Nanobody variants against a Pseudomonas phage tail tube protein

Target, the phage tail tube protein or possibly one domain of it: MGWQIKVVQGAVVKINGEKQTIPADQIREVQTVQIGKPAFKEDSETWSKGFKAETTLGLLVWEVTFSLDQSGADLENSCLASAPEGVEVVEGPKFELVECESDNG

Starting nanobody, numbered sequentially along the chain: QVQLQESGGGLVQPGGSLRLSCIASGRTLNNFPFGWFRQVPGKERTFVSGIQWDGSNTYYVNSVKGRFTISRDRAKNTVYLQMNSLKPEDTAVYYCAARKPLREYAYWGQGTQVTVSS

Co-folded model of the target and the binder:
């Protein structure tokens, strides 16, 4: 049983002041890292997953924090982690957790 | 070179409150997420709460939700953990930690003891 984070809505940005839309399928996963281990049974693992989009001025990077426990996964938040000079994020992407079937659980 | 220094720990009765502070020095960590961890002797450090670089995005493990609040003051390079409704199981050494985005926590304080006891 695996989990994926899907980009369900793209971003709206300004590049040198001009509004543009980055479609959801142009915002791609990079790496995943565990950032927190649970202390108690009811606590979850905490993870961070990166998403990037290319612009003519450089990369936009978002960090999505999510948690995993015995019952599944939850999205906690998303945050713009970096942006090139000249690019402003007007509206960030929207993310959803989806479950994927896996033999290795 | 980055140094993190916790303060604000101590002895408190169950149901009491403490506010921990973590001051960063040596360089500005404006784009680094921060977190709080805790450790009971003989066990590994475990995650408690995290906050993104901009202070607006926070997250908590279930055992502390509704009781603990993380915040940061970017101008003072300081991260806080407000701990309310403390329980004996919250007794631990509390560590402040920082990381680069999309990396594991790599910068650690020396810890501050929190003891919750009658």

All structures and effects on binding described here were computed, and none was measured.

1. The nanobody swap p.Pro101Val was predicted to be strongly deleterious. In the starting design, which served as the first template, Pro101 in CDR3 rested against target Ala81. The variant could not be placed reliably on the target. Proline restrains the backbone, so replacing it may have changed how the loop sat among its neighbours, but the contacts did not establish a cause.

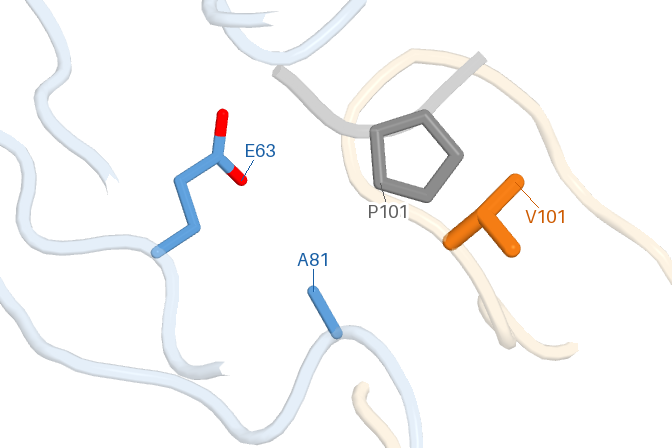
The p.Pro101Val swap with target Glu63 and Ala81, showing the old side chain in gray, the new one in orange and target residues in blue. Throughout, dashed lines are the polar contacts of just the one model drawn; only those that persist from model to model count as bonds in the text.

2. With p.Arg99Ile, the nanobody was far less likely to bind, by the model. Arg99 in CDR3 had lain against target Ile35 and formed a salt bridge with target Glu63. Isoleucine is greasy but short and uncharged, so losing the charge pair plausibly explains why no dependable binding mode emerged. The template was unchanged.

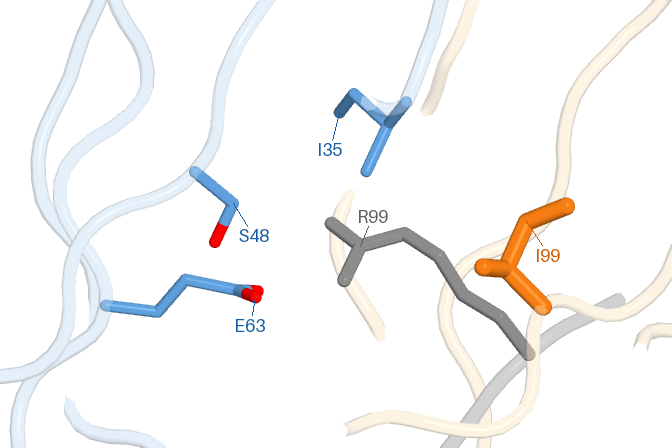
The p.Arg99Ile variant laid onto the earlier design's pose, with target Ile35, Ser48 and Glu63.

3. The CDR2 swap p.Trp53Ile was expected to help. Tryptophan had touched target Cys79 and hydrogen-bonded to the backbone of target Leu80. Isoleucine gave up both and met target Ala81 instead, while the nanobody's Asp54 came into contact with Cys79. A smaller aliphatic side chain may have let the loop settle better against this strand. This variant became the template.

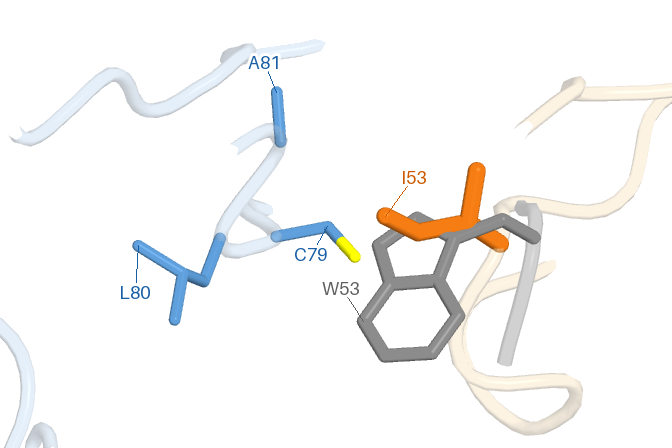
The p.Trp53Ile swap beside target Cys79, Leu80 and Ala81.

4. Combining p.Tyr59Ser/p.Pro101Lys/p.Glu104Trp was expected to hurt badly. Tyr59 in CDR2 had spread across target Thr46, Thr65, Ser67 and Glu76, a surface too broad for serine to cover. In CDR3, Pro101 had touched target Ala81 and Glu104 target Val33. The variant's placement was uncertain and no swap could be singled out, so none was kept.

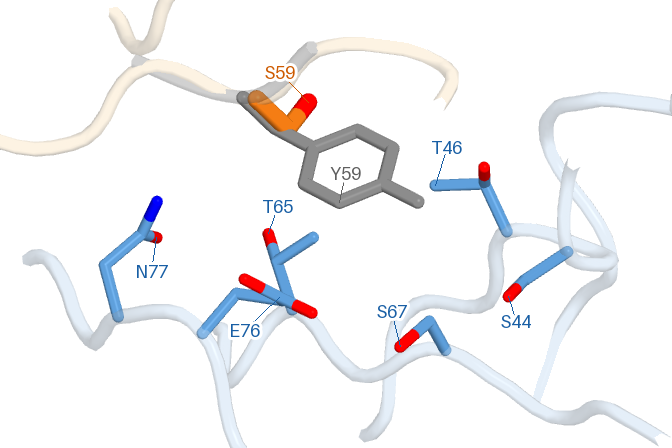
The p.Tyr59Ser swap laid onto the earlier design's pose, with target residues including Thr46, Thr65, Ser67 and Glu76.

5. The variant p.Ile53Val/p.Pro101Val/p.Arg103Glu was more likely to bind, by the model, and became the template. Val53 kept the contact with target Ala81, and Val101 reached target Glu63 as well as Ala81. Position 103 in CDR3 stayed peripheral: arginine had grazed target Gln31, Val33 and Ile35, and glutamate grazed only Val33. The nanobody's Leu102 gained target Val30 but lost its backbone hydrogen bond to Gln31 and its packing against Gly50 and Glu63. No swap can take the credit alone. Since p.Pro101Val had scored poorly in variant 1, its effect apparently depended on the residues at 53, 103 or both.

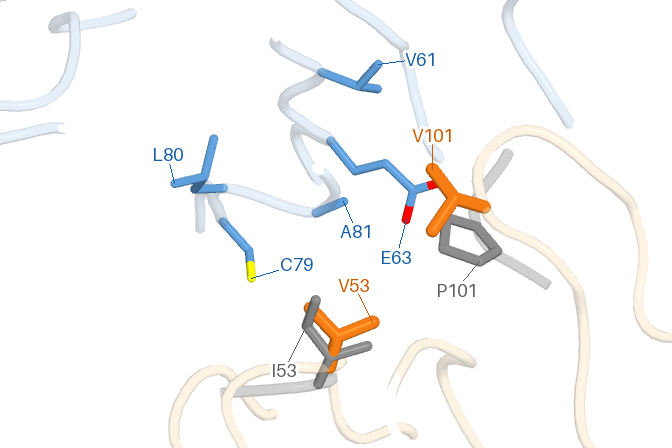
The p.Pro101Val and p.Ile53Val swaps with target Val61, Glu63, Cys79, Leu80 and Ala81.

6. For p.Thr58Lys/p.Tyr59Glu/p.Tyr105His, the prediction was strongly deleterious. Thr58 in CDR2 had made a backbone hydrogen bond to target Asn77, Tyr59 had covered target Thr46, Thr65 and Glu76, and Tyr105 in CDR3 had leaned on target Ile35. No trustworthy complex resulted. Glutamate near Glu76 may have been repelled, and histidine offers Ile35 less nonpolar surface, but these effects were not separated. The template stayed.

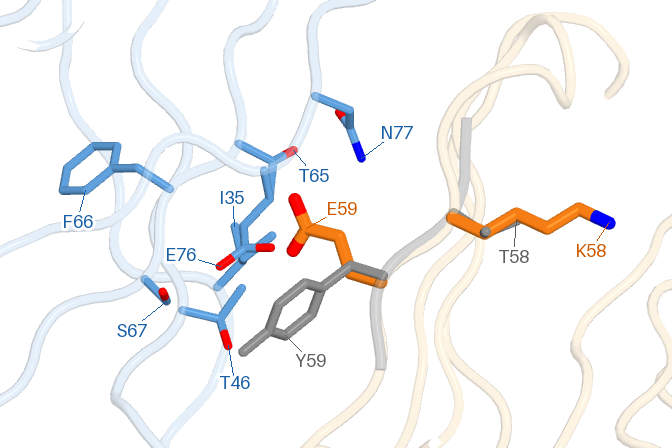
The p.Tyr59Glu and p.Thr58Lys swaps laid onto the earlier design's pose, with target residues including Thr46, Thr65, Glu76 and Asn77.

7. On its own, p.Asn57Val was expected to hurt a great deal. Both side chains at this CDR2 position touched target Asn77 and Cys79, but only asparagine could hydrogen-bond to the backbone of target Ser78. The nanobody's Leu102 regained its bond to target Gln31 and its packing against Glu63, without rescuing the variant. The Ser78 bond was probably the important loss, and Asn57 was retained.

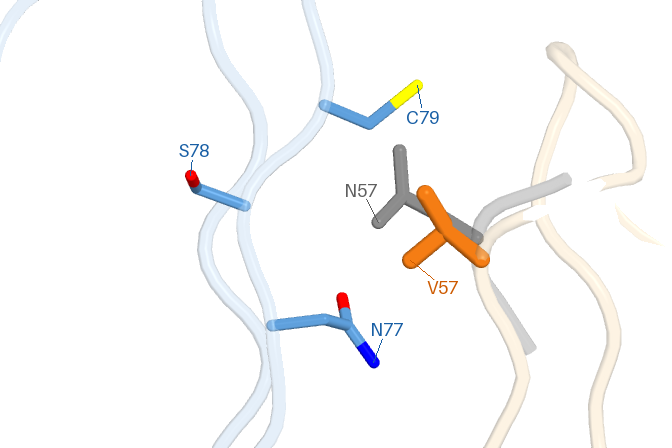
The p.Asn57Val swap beside target Asn77, Ser78 and Cys79.

8. The model made p.Val53Trp/p.Val101Pro/p.Glu103Tyr much less likely to bind than the template. The valines had shared target Ala81, with Val101 also touching Glu63, while Glu103 had only brushed target Val33. This variant had no reliable placement and was dropped. It differed from the starting design only at 103, which suggests that tyrosine was poorly tolerated there, although such light contacts did not explain why.

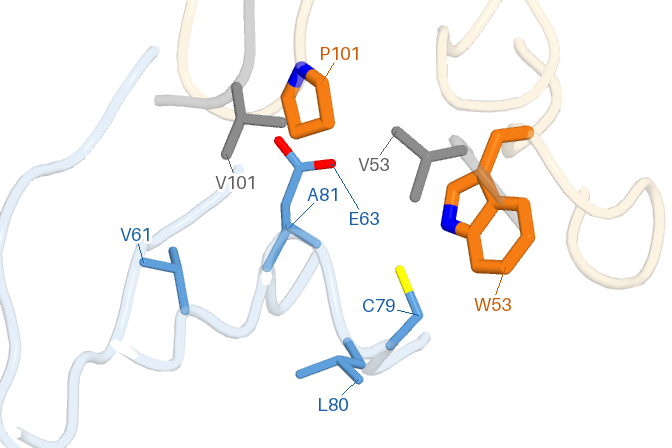
The p.Val101Pro and p.Val53Trp swaps with target Val61, Glu63, Cys79, Leu80 and Ala81.

9. The CDR2 swap p.Gln52Asn was predicted to be highly deleterious. Gln52 had hydrogen-bonded to target Glu63 while lying against target Cys79. Asparagine has the same amide on a chain shorter by one carbon, yet the model could not settle on a complex. Reach probably mattered as well as polarity, and Gln52 stayed.

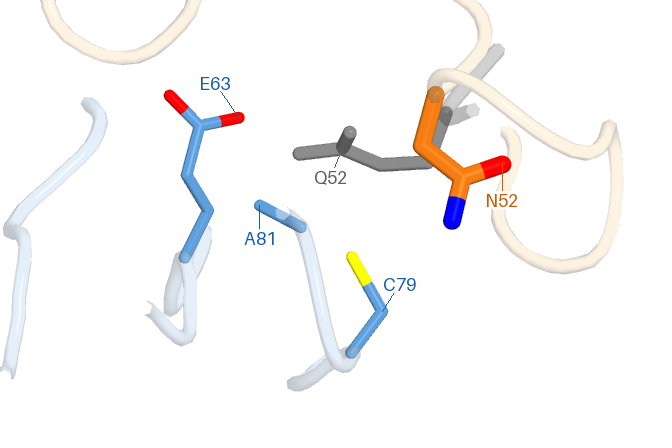
The p.Gln52Asn swap with target Glu63, Cys79 and Ala81.

10. Together, p.Tyr59Phe/p.Leu102Phe/p.Tyr105Thr were expected to hurt severely. Leu102 in CDR3 had nestled against target Val30, Gln31 and Val61, with its backbone hydrogen-bonded to Glu63. Phenylalanine may have been too bulky there. The other swaps removed the hydroxyl of Tyr59, whose side chain had met target Thr46, Thr65 and Glu76, and the ring that had touched target Ile35. With no credible pose, the cause stayed unresolved and the template was kept.

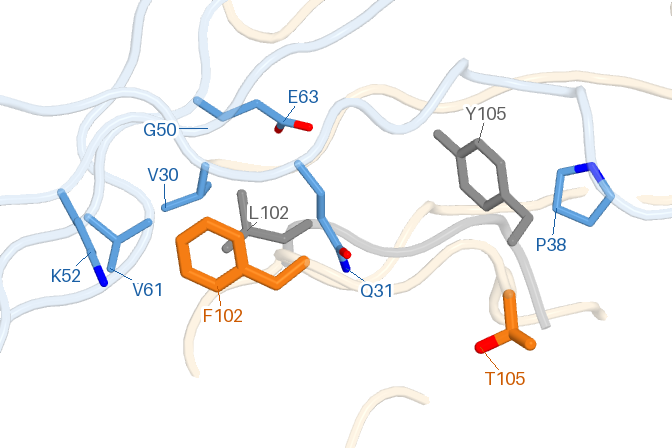
The p.Leu102Phe and p.Tyr105Thr swaps with target residues including Val30, Gln31, Val61 and Glu63.

11. The CDR3 variant p.Arg99Val/p.Leu102Met/p.Glu104Gly was far less likely to bind, by the model, and was set aside. Valine could not supply Arg99's salt bridge to target Glu63, echoing variant 2. Methionine replaced the branched side chain beside target Val30, Gln31 and Val61, and glycine may have loosened the loop where Glu104 had skimmed target Val33 and Gln34. The binding mode was uncertain, and any of these could have contributed.

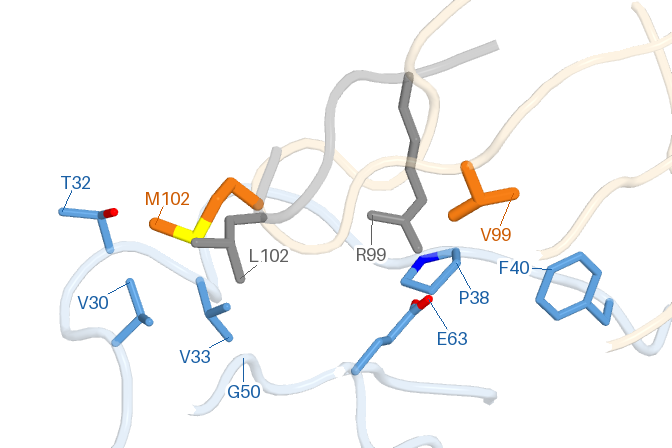
The p.Leu102Met and p.Arg99Val swaps with target residues including Val30, Val33 and Glu63.

12. Introducing p.Gln52Tyr/p.Asn57Ser/p.Leu102Thr was predicted to be very deleterious. The swaps replaced the amides that had bonded to target Glu63 and the Ser78 backbone, and shortened the side chain facing target Val30, Gln31 and Val61. Tyrosine may have been too large and serine too short to preserve those bonds, but there was no dependable structure to check. Nothing was carried forward.

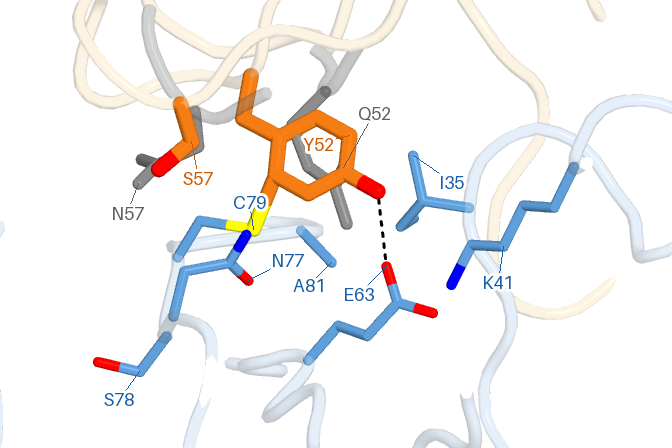
The p.Gln52Tyr and p.Asn57Ser swaps with target residues including Glu63, Asn77, Ser78 and Cys79.

13. The swap p.Gln52Ile was expected to hurt substantially. Isoleucine still touched target Cys79 but could not hydrogen-bond to Glu63. The nanobody's Asp54 lost Cys79, its Asn57 lost Asn77, and its Leu102 traded Val30 for contacts with Gly50 and Glu63 and a backbone bond to Gln31. Read with variant 9, this suggests that position 52 needed both glutamine's length and its amide. The template stood.

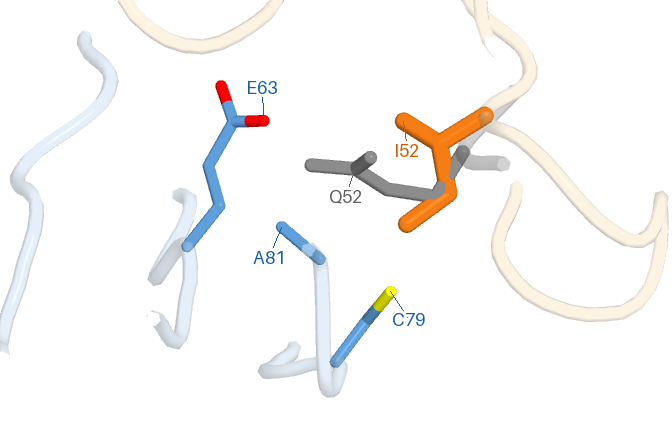
The p.Gln52Ile swap with target Glu63, Cys79 and Ala81.

14. By the model, p.Asp54Thr made the nanobody much less likely to bind. Both side chains at this CDR2 position touched target Cys79. Elsewhere, the nanobody's Tyr59 exchanged target Glu76 for Ile35, and Leu102 gained packing against target Glu63. These shifts did not clearly explain so large a drop. Aspartate, which often stabilizes turns, may have helped shape the loop, and it was retained.

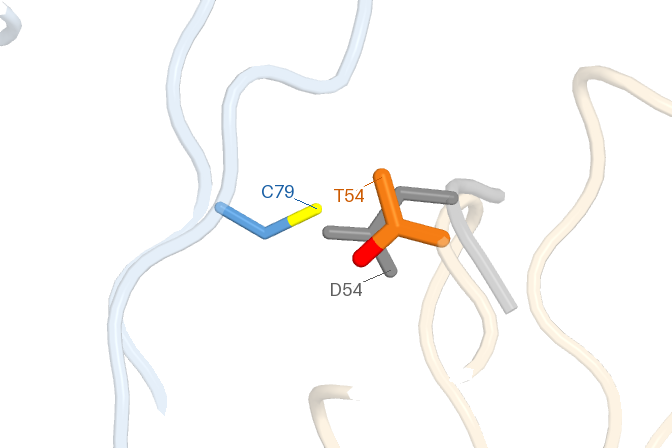
The p.Asp54Thr swap beside target Cys79.

15. A large deleterious effect was predicted for p.Asn57Gly/p.Thr58Ile/p.Leu102Met. Gly57 lost the bond to target Ser78 and the contact with Cys79, and only just reached Asn77. Ile58 kept the backbone bond to Asn77. Met102 left target Val30 and Val61 to stretch along Gln31, Ser48, Lys49, Gly50 and Glu63, with backbone bonds to Gln31 and Glu63. Wider contact did not mean a better design. The loss at 57 fitted variant 7, though it was not isolated here, and the template was unchanged.

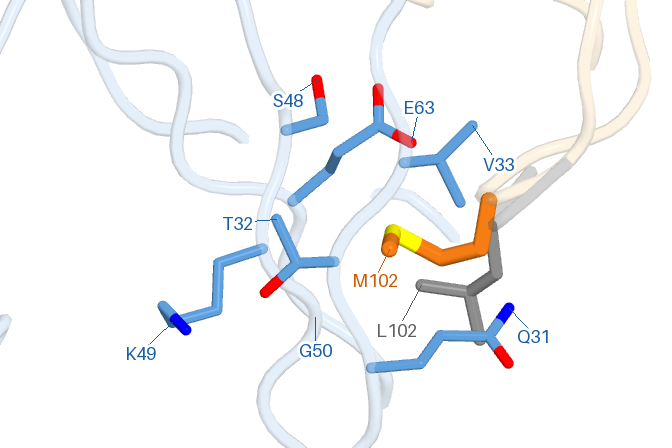
The p.Leu102Met swap with target residues including Gln31, Ser48, Lys49, Gly50 and Glu63.

16. Alone, p.Leu102Thr was expected to hurt greatly. Leucine had lain against target Val30, Gln31 and Val61, and the threonine variant could not be positioned with confidence. The backbone bond to target Glu63 needs no particular side chain, so the likelier cause was the loss of nonpolar bulk. Leu102 stayed.

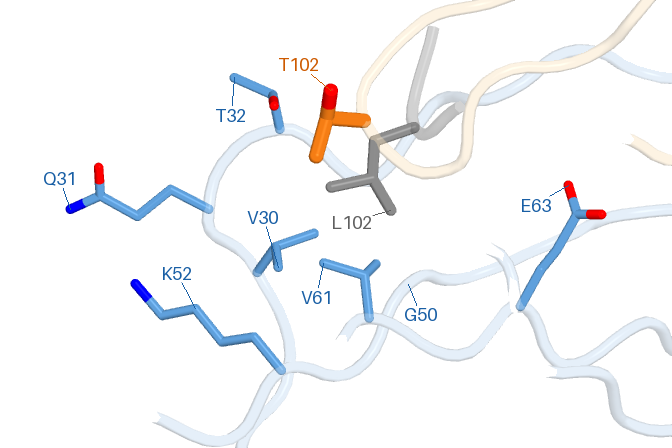
The p.Leu102Thr swap with target residues including Val30, Gln31, Val61 and Glu63.

The best design overall was variant 5, which differed from the start by p.Trp53Val/p.Pro101Val/p.Arg103Glu. It had a confidently modelled interface and was far more likely to bind, by the model.

Final nanobody: QVQLQESGGGLVQPGGSLRLSCIASGRTLNNFPFGWFRQVPGKERTFVSGIQVDGSNTYYVNSVKGRFTISRDRAKNTVYLQMNSLKPEDTAVYYCAARKVLEEYAYWGQGTQVTVSS

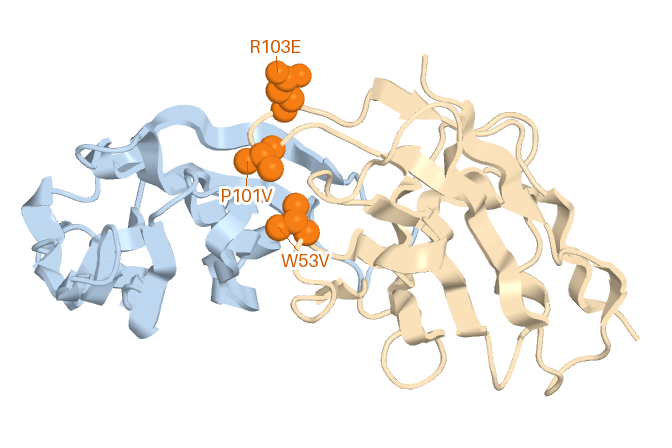
The whole final complex, with the target in pale blue, the nanobody in pale orange and side chains that differ from the start as orange spheres.

For this target, the predictions favored polar side chains with the right reach: Arg99 and Gln52 to engage target Glu63, and Asn57 to bond to the Ser78 backbone. They also favored Asp54 beside target Cys79, a compact aliphatic residue at 53 beside Ala81, and leucine at 102 against target Val30, Gln31 and Val61. Val101 was favored only in company with Val53 and Glu103.

Tyr59, over target Thr46, Thr65 and Glu76, and Tyr105, against target Ile35, looked worth keeping, although they were only changed in combinations. The framework contributed too, but was never varied. Its Glu44 paired with target Lys37, its Phe47 bonded backbone to backbone with the same residue, and its Thr46 and residues 61 to 63 met the target loop from Pro38 to Asp43.

The predictions argued against replacing Gln52, Asn57 or Arg99 with hydrophobic residues, shortening Gln52, putting threonine at 54 or 102, and treating extra contacts as evidence of a better design.